Shaping a nanobody against the phosphocarrier protein HPr

A single histidine marks the site: the bacterial phosphocarrier protein HPr uses it to relay a phosphoryl group during sugar uptake. Around it lie exposed hydrophobic side chains and several arginines, and this surface is the target for a nanobody. All structures and outcomes here are computed, with each verdict drawn from a predicted interface and none from an experiment.

Target sequence: MLSQEITIVNRLGLHARAAAQLVRMANEYPCDINLDKDGQISNAKSVMEVLMLGATSGTSLKISANGEKEDEALKAIIELFEARFNELE

Starting nanobody: EVQVVESGGGLVQPGGSLRLSCAASGFSSSIVVLAMAWYRQAPGNQHERVAIIQIFGRTDYRDSVKGRFTISRDNAKNTGYLQMNSLKSEDTAVYYCATEAIDLLGGYDVPDYWGQGTQVTVSS

Backbone model:
Amino acid sequence: MLSQEITIVNRLGLHARAAAQLVRMANEYPCDINLDKDGQISNAKSVMEVLMLGATSGTSLKISANGEKEDEALKAIIELFEARFNELE
Amino acid sequence: EVQVVESGGGLVQPGGSLRLSCAASGFSSSIVVLAMAWYRQAPGNQHERVAIIQIFGRTDYRDSVKGRFTISRDNAKNTGYLQMNSLKSEDTAVYYCATEAIDLLGGYDVPDYWGQGTQVTVSS
Repeated sequence: MLSQEITIVNRLGLHARAAAQLVRMANEYPCDINLDKDGQISNAKSVMEVLMLGATSGTSLKISANGEKEDEALKAIIELFEARFNELE
Repeated sequence: EVQVVESGGGLVQPGGSLRLSCAASGFSSSIVVLAMAWYRQAPGNQHERVAIIQIFGRTDYRDSVKGRFTISRDNAKNTGYLQMNSLKSEDTAVYYCATEAIDLLGGYDVPDYWGQGTQVTVSS
């Protein structure tokens, strides 16, 4: 299992469009992928669970990947967050 | 077929109020409307997002409307609302409702569905 903390940098945080991108990315990998917001754990492969986090810009999350291709999965997800979910702000 | 229809626009004096409604319909049962947003466009300007509300209630507002506008939604009816108070002449624009929907049984694309717009004019 690999994990890494990241801070959300896009203005709207894990809103509908960002959450859908994350879920699409996460579903490309066979490993378990979870987001931890202050002890609230969400399955990164479920758009409704991701949205339920209510994670806003400036929120820190712990992202974990456990299983086959866990390092590729974690790298790809971190890059998506750092790219602001491909949003201009 | 998906339809998004705005209503509630009109002519008001500065300081007045309007309540816009956005009715979204025609989604198949596997589609969830994850977000509803209001955009506006005044002559000579690009359109701009005014407010957005997520399925679980989190909102974001353009700074120029904070404290004056309130966005809300009724998930059971796929209907959104924008309560606009303390209206100013600079709020004059065509207001558009946009929805962000996902098919739980399909891909994870989130297409926008837009209404045709409703005119709001703030003039003395």

Residues are numbered sequentially along each chain, not by an antibody scheme. Every mutation is made in the nanobody, on the current lead, which is replaced only when a mutant outperforms it.

Phe56Arg alters a CDR2 residue whose ring rests against HPr's Met48, Leu51 and Met52. The mutation is predicted to impair binding. No reliable pose emerges, but a charged group is probably a poor partner for this hydrophobic patch.

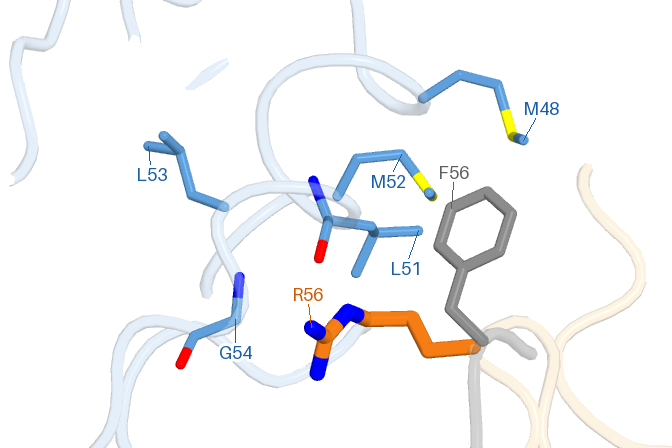
Phe56Arg beside HPr's Met48, Leu51 and Met52, with the old side chain gray, the new one orange and target residues blue. Throughout, dashed lines are the polar contacts of just the one model drawn; the text counts only contacts that most of the models share.

Ala35Val/Phe56Ile replaces the same ring and enlarges a CDR1 residue that grazes HPr's Ala16. Predicted binding is impaired, and the nanobody's placement is uncertain. Isoleucine may cover the patch less well than phenylalanine, although the valine could also be responsible.

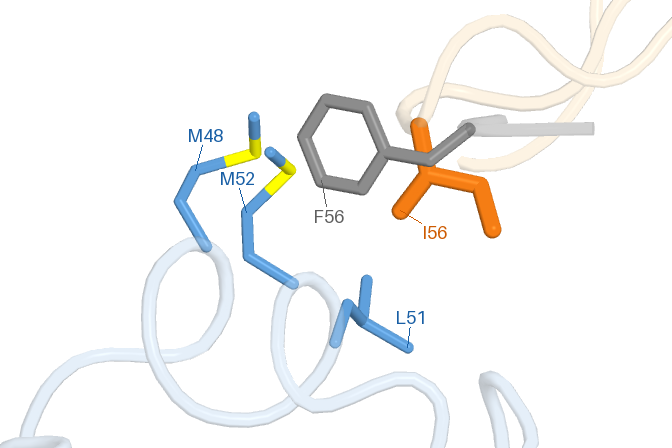
Phe56Ile with HPr's Met48, Leu51 and Met52.

Ile31Asp/Arg58Thr changes a CDR1 residue with no lasting target contact and a CDR2 arginine that hydrogen-bonds to HPr's Leu12 backbone and leans on its Thr56. The pair is predicted to improve binding and becomes the current lead. Asp31 stays free of the target, and Thr58 only brushes Thr56. Elsewhere, the nanobody's Asp60 gains packing against HPr's Arg11, while its Ile102 leaves HPr's Val47. A less positive nanobody may suit this arginine-rich site, but neither mutation can be credited alone.

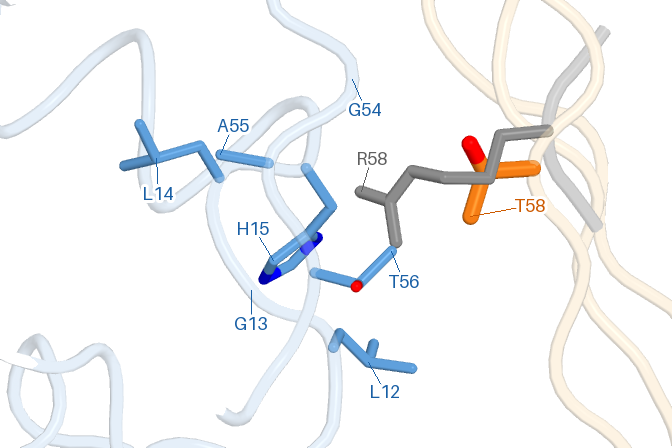
Arg58Thr among HPr's Leu12, His15 and Thr56.

Gln54Met/Thr58Gly removes that threonine and replaces a CDR2 glutamine that lies against HPr's His15 and hydrogen-bonds to its Ala16 backbone. This mutant is predicted to impair binding greatly, and it yields no dependable pose. Methionine cannot donate the amide's hydrogen bond, and glycine may loosen the loop.

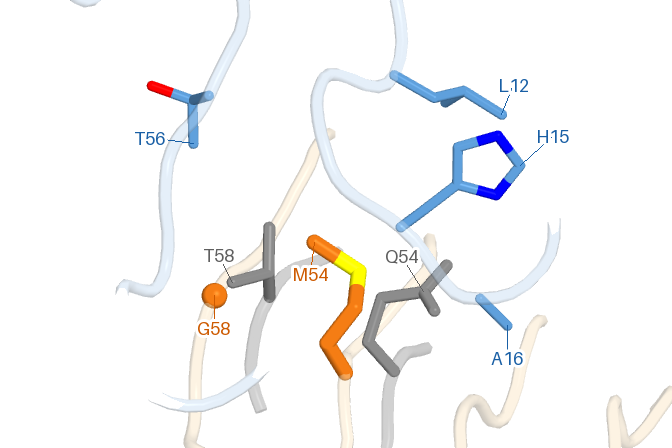
Gln54Met/Thr58Gly near HPr's Leu12, His15, Ala16 and Thr56.

Asp103Asn/Leu105Gly alters two CDR3 residues, neither in steady contact with HPr. A large improvement in binding is predicted, and both mutations are carried forward. The new residues also stay off the target, and the nanobody's Tyr108 loses a hydrogen bond to HPr's Asn27, so the contacts do not explain the gain. An effect on loop shape is possible.

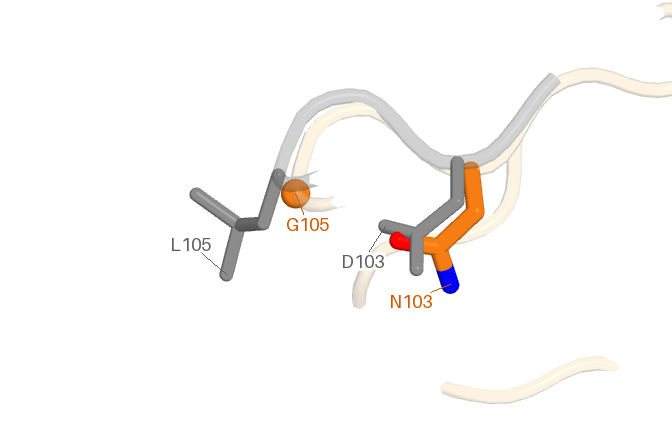
Asp103Asn/Leu105Gly, with no HPr residue near enough to draw.

In Val32Ala/Asp109Lys, the CDR1 valine being replaced touches HPr's Met48, and the CDR3 aspartate forms a salt bridge with HPr's Arg24. Modelled binding is severely impaired, with no trustworthy pose. Lysine would probably repel the arginine, and alanine may fall short of the methionine.

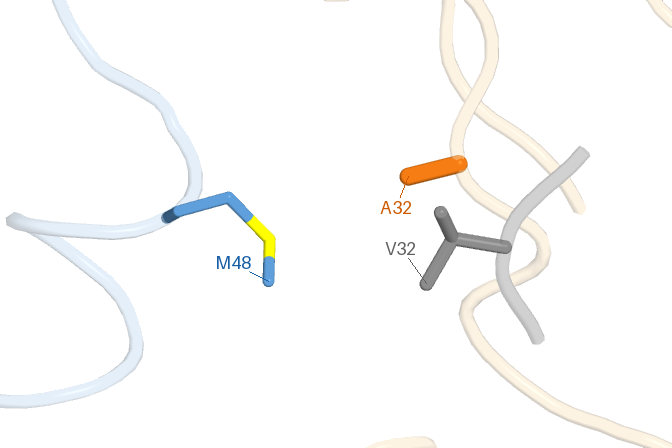
Val32Ala beside HPr's Met48.

Gln54Leu/Val110Gln changes the glutamine beside HPr's His15 and Ala16, along with a CDR3 valine that meets HPr's Arg17 through packing and a backbone hydrogen bond. The pair is predicted to impair binding sharply. The complex cannot be modelled with confidence, but the loss of either the glutamine's hydrogen bond or the valine's compact nonpolar surface is a plausible cause.

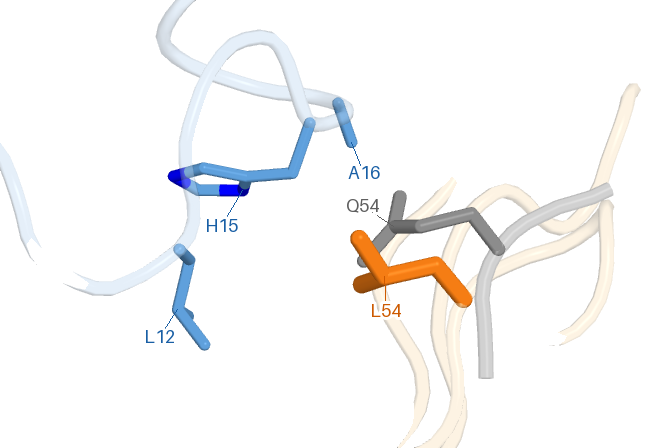
Gln54Leu with HPr's Leu12, His15 and Ala16.

Leu104Val shortens a CDR3 side chain that just reaches HPr's Val47. The prediction is a large impairment of binding. Val104 makes no steady contact, and the nanobody's Asp60 loses its packing on HPr's Arg11. These changes seem small for such a penalty, so valine's branching near the backbone may be disturbing the loop.

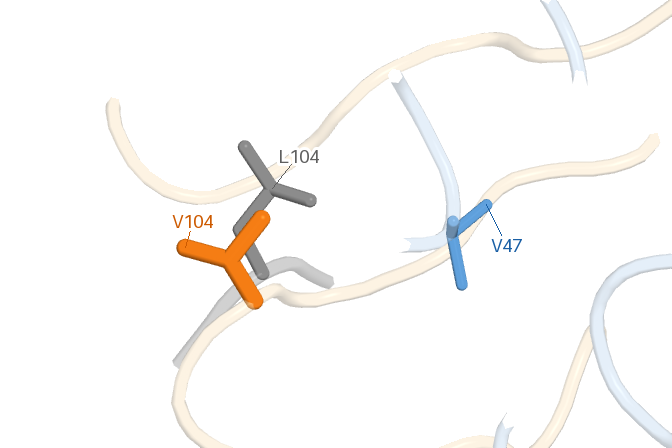
Leu104Val near HPr's Val47.

Thr58Gly, now on its own, removes a side chain that lightly touches HPr's Gly54 and Thr56. It is predicted to impair binding greatly. Glycine loses those contacts and may make CDR2 too flexible. This mutation could therefore account for the earlier result with Gln54Met/Thr58Gly.

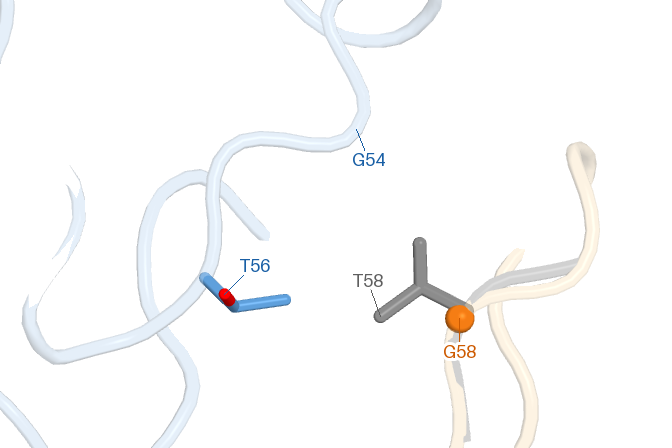
Thr58Gly beside HPr's Gly54 and Thr56.

Tyr108Asn replaces a CDR3 ring that lies across Val23, Arg24 and Asn27 on an HPr helix. Predicted binding suffers badly. Asn108 reaches only Val23, and the nanobody's Glu100 and Val110 stop packing against HPr's Arg17. The broad ring probably both covers the helix and helps seat the rest of CDR3.

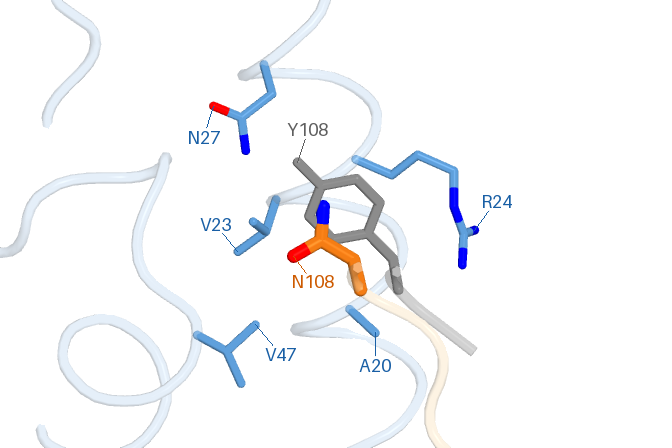
Tyr108Asn with HPr's Val23, Arg24 and Asn27.

Leu34Asn/Ala35Met changes neighbours in CDR1, where the leucine sits against HPr's Ala16 and Leu51 and the alanine grazes Ala16. Together they are predicted to impair binding strongly. Asn34 keeps the leucine's partners and Met35 reaches HPr's Leu12. The nanobody's Glu100 gains hydrogen bonds to HPr's His15 and Ala16, but its Gln54 loses the bond to Ala16 and its Asp60 loses packing. A polar amide may be costly among nonpolar partners, or the methionine may crowd CDR2.

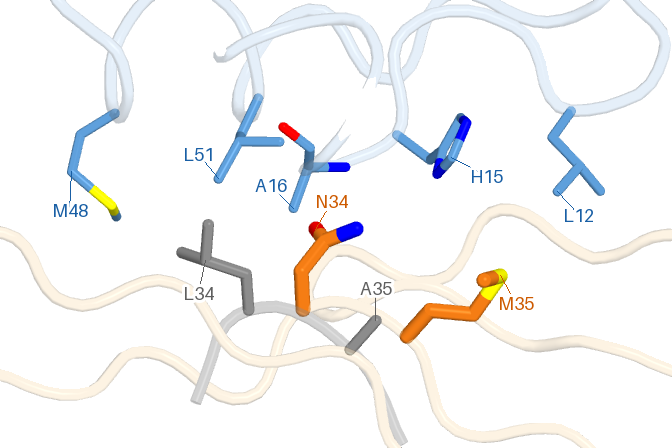
Leu34Asn/Ala35Met among HPr's Leu12, His15, Ala16 and Leu51.

Val110Asp/Pro111Ser replaces the valine against HPr's Arg17 and the adjacent proline, which skims the same arginine. A large impairment of binding is predicted. Asp110 forms salt bridges with HPr's Arg17 and Arg24, yet the nanobody's Val32, Asp60 and Tyr108 all lose packing. The new charge pairs may come at the expense of the overall fit, though the serine could contribute too.

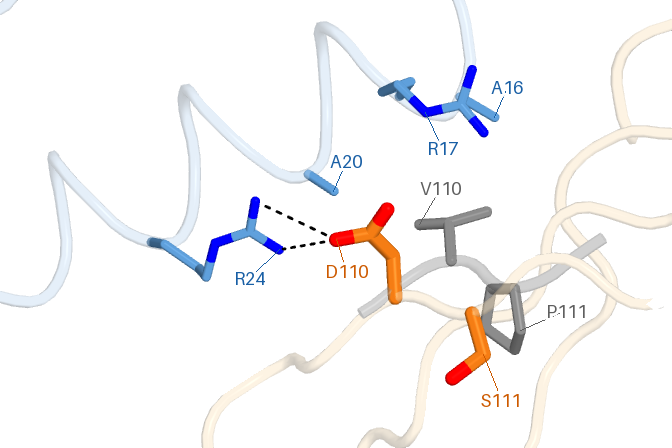
Val110Asp/Pro111Ser near HPr's Arg17, Ala20 and Arg24.

Val32Ile adds one carbon to the side chain touching HPr's Met48. Computed binding is greatly impaired. Ile32 still touches Met48, so the contacts offer no clear explanation; the position may be sensitive to exact shape.

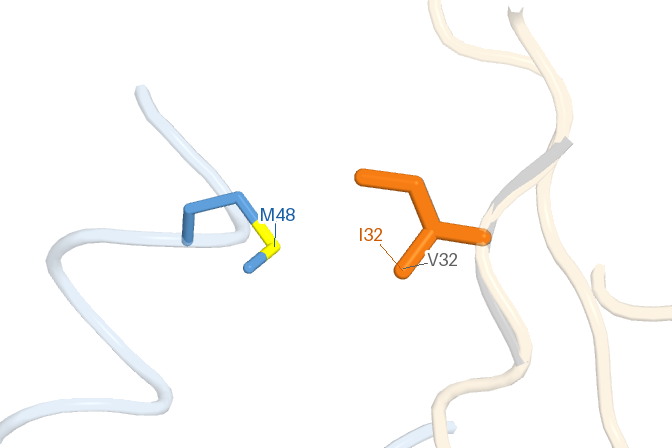
Val32Ile beside HPr's Met48.

Asp60Gln/Leu104Thr changes the leucine near HPr's Val47 and a CDR2 aspartate that forms a salt bridge with HPr's Arg11 while resting against it and Leu12. The mutant is predicted to impair binding severely and has no reliable pose. Neutralizing the aspartate would remove the charge pair, while threonine brings the same kind of branching as the earlier valine at position 104.

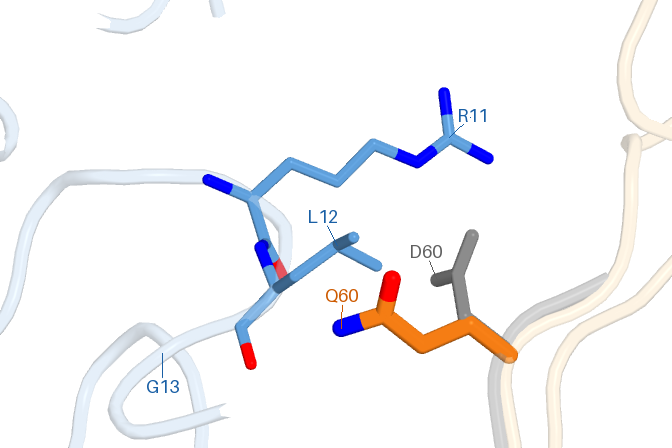
Asp60Gln, laid onto the earlier design's pose, with HPr's Arg11, Leu12 and Gly13.

Val110Trp/Pro111Tyr puts aromatic rings in place of the valine and proline beside HPr's Arg17. Predicted binding falls steeply. Trp110 spreads over HPr's Arg17, Ala20 and Gln21, and Tyr111 makes no steady contact. The added bulk may fit poorly even though it touches more of the target.

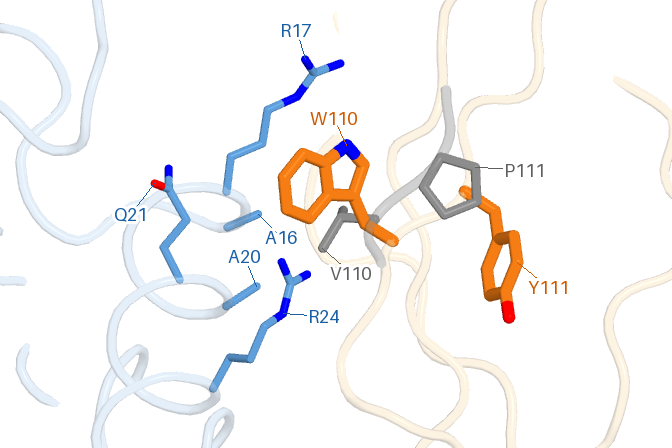
Val110Trp/Pro111Tyr near HPr's Arg17, Ala20 and Gln21.

Pro111Tyr alone replaces the proline that skims HPr's Arg17. It is predicted to improve binding and joins the current lead. Tyr111 has no lasting target contact, so its benefit is presumably indirect. The nanobody's Val110 loses its backbone bond to Arg17, and its Tyr108 regains the hydrogen bond to HPr's Asn27, but that bond also appears in several poorer mutants and does not explain the gain. The comparison points to tryptophan as the liability in the preceding pair.

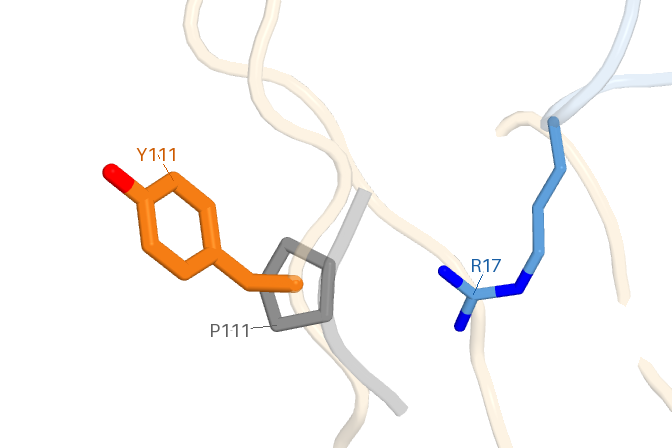
Pro111Tyr beside HPr's Arg17.

Val32Leu/Gln54Phe enlarges the valine on HPr's Met48 and the glutamine at HPr's His15 and Ala16. The pair is predicted to impair binding greatly. Leu32 only grazes HPr's Met48 and Leu51, and the nanobody's Leu34 loses contact with Leu51. Phe54 lies against HPr's Leu12, His15 and Ala16 but offers no hydrogen bond. Either that loss or the looser CDR1 packing could be responsible.

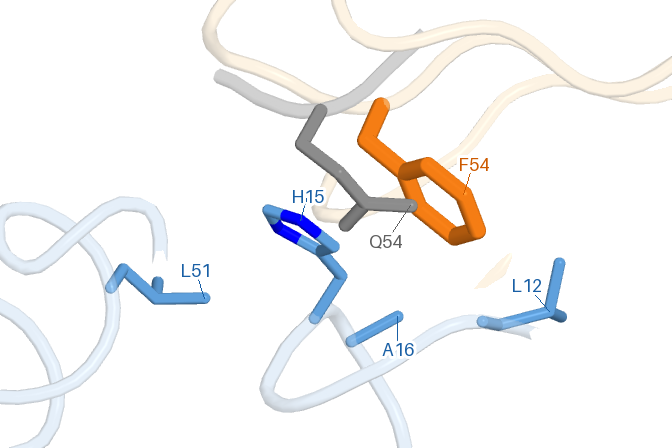
Gln54Phe among HPr's Leu12, His15, Ala16 and Leu51.

Ile52Ser/Phe56Trp changes a CDR2 isoleucine that brushes HPr's Leu12 and the ring on HPr's Met48, Leu51 and Met52. Modelled binding is heavily impaired. Trp56 keeps the same partners, while Ser52 loses touch with the target. The larger ring may fit less well, or the isoleucine may have supported the loop.

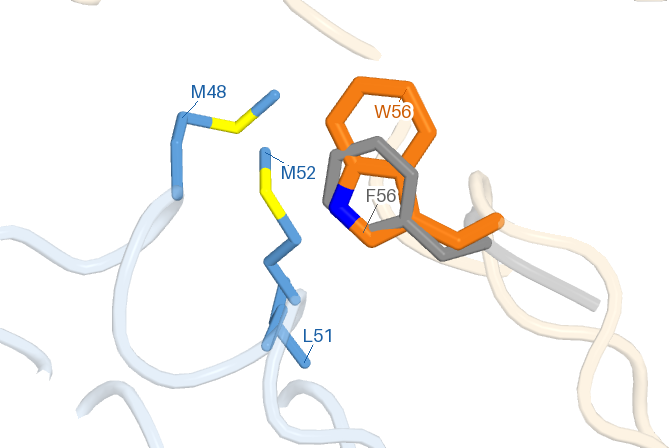
Phe56Trp with HPr's Met48, Leu51 and Met52.

The best design is Ile31Asp/Arg58Thr/Asp103Asn/Leu105Gly/Pro111Tyr. It is predicted to bind far better than the starting nanobody, and its interface is modelled with confidence.

Final sequence: EVQVVESGGGLVQPGGSLRLSCAASGFSSSDVVLAMAWYRQAPGNQHERVAIIQIFGTTDYRDSVKGRFTISRDNAKNTGYLQMNSLKSEDTAVYYCATEAINLGGGYDVYDYWGQGTQVTVSS

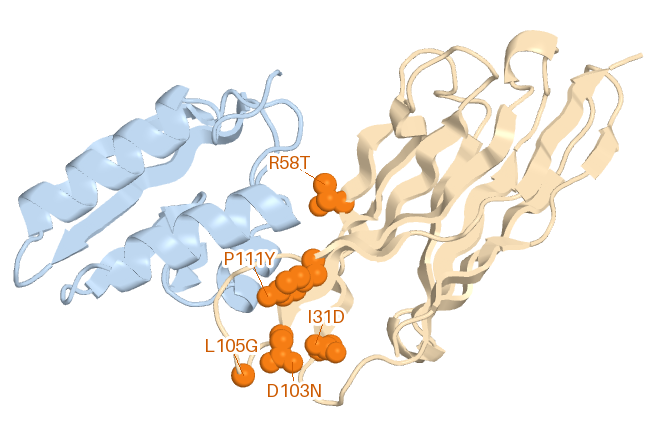
The final complex, with HPr pale blue, the nanobody pale orange and side chains that differ from the start as orange spheres.

The predictions favor a binder that meets HPr's arginines with well-placed acids: Asp60 and the framework's Asp63 for Arg11, Glu100 and Asp112 for Arg17, and Asp109 for Arg24. They favor covering the target's Met48, Leu51 and Met52 with the nonpolar Val32, Leu34, Ile55 and Phe56. The binder's Gln54 supplies an amide beside HPr's His15, its Tyr108 a broad ring over HPr's Val23, Arg24 and Asn27, and its Val110 a compact side chain against Arg17. Support for the acids and Gln54 comes only from modelled contacts and paired mutations.

The same predictions argue against arginine at binder position 56, extra bulk at 32 or 110, glycine at 58, valine at 104 and a small polar residue at 108. The gains all come from positions that end up with little or no target contact, so the favored approach is to preserve the central contacts and adjust the loop residues around them.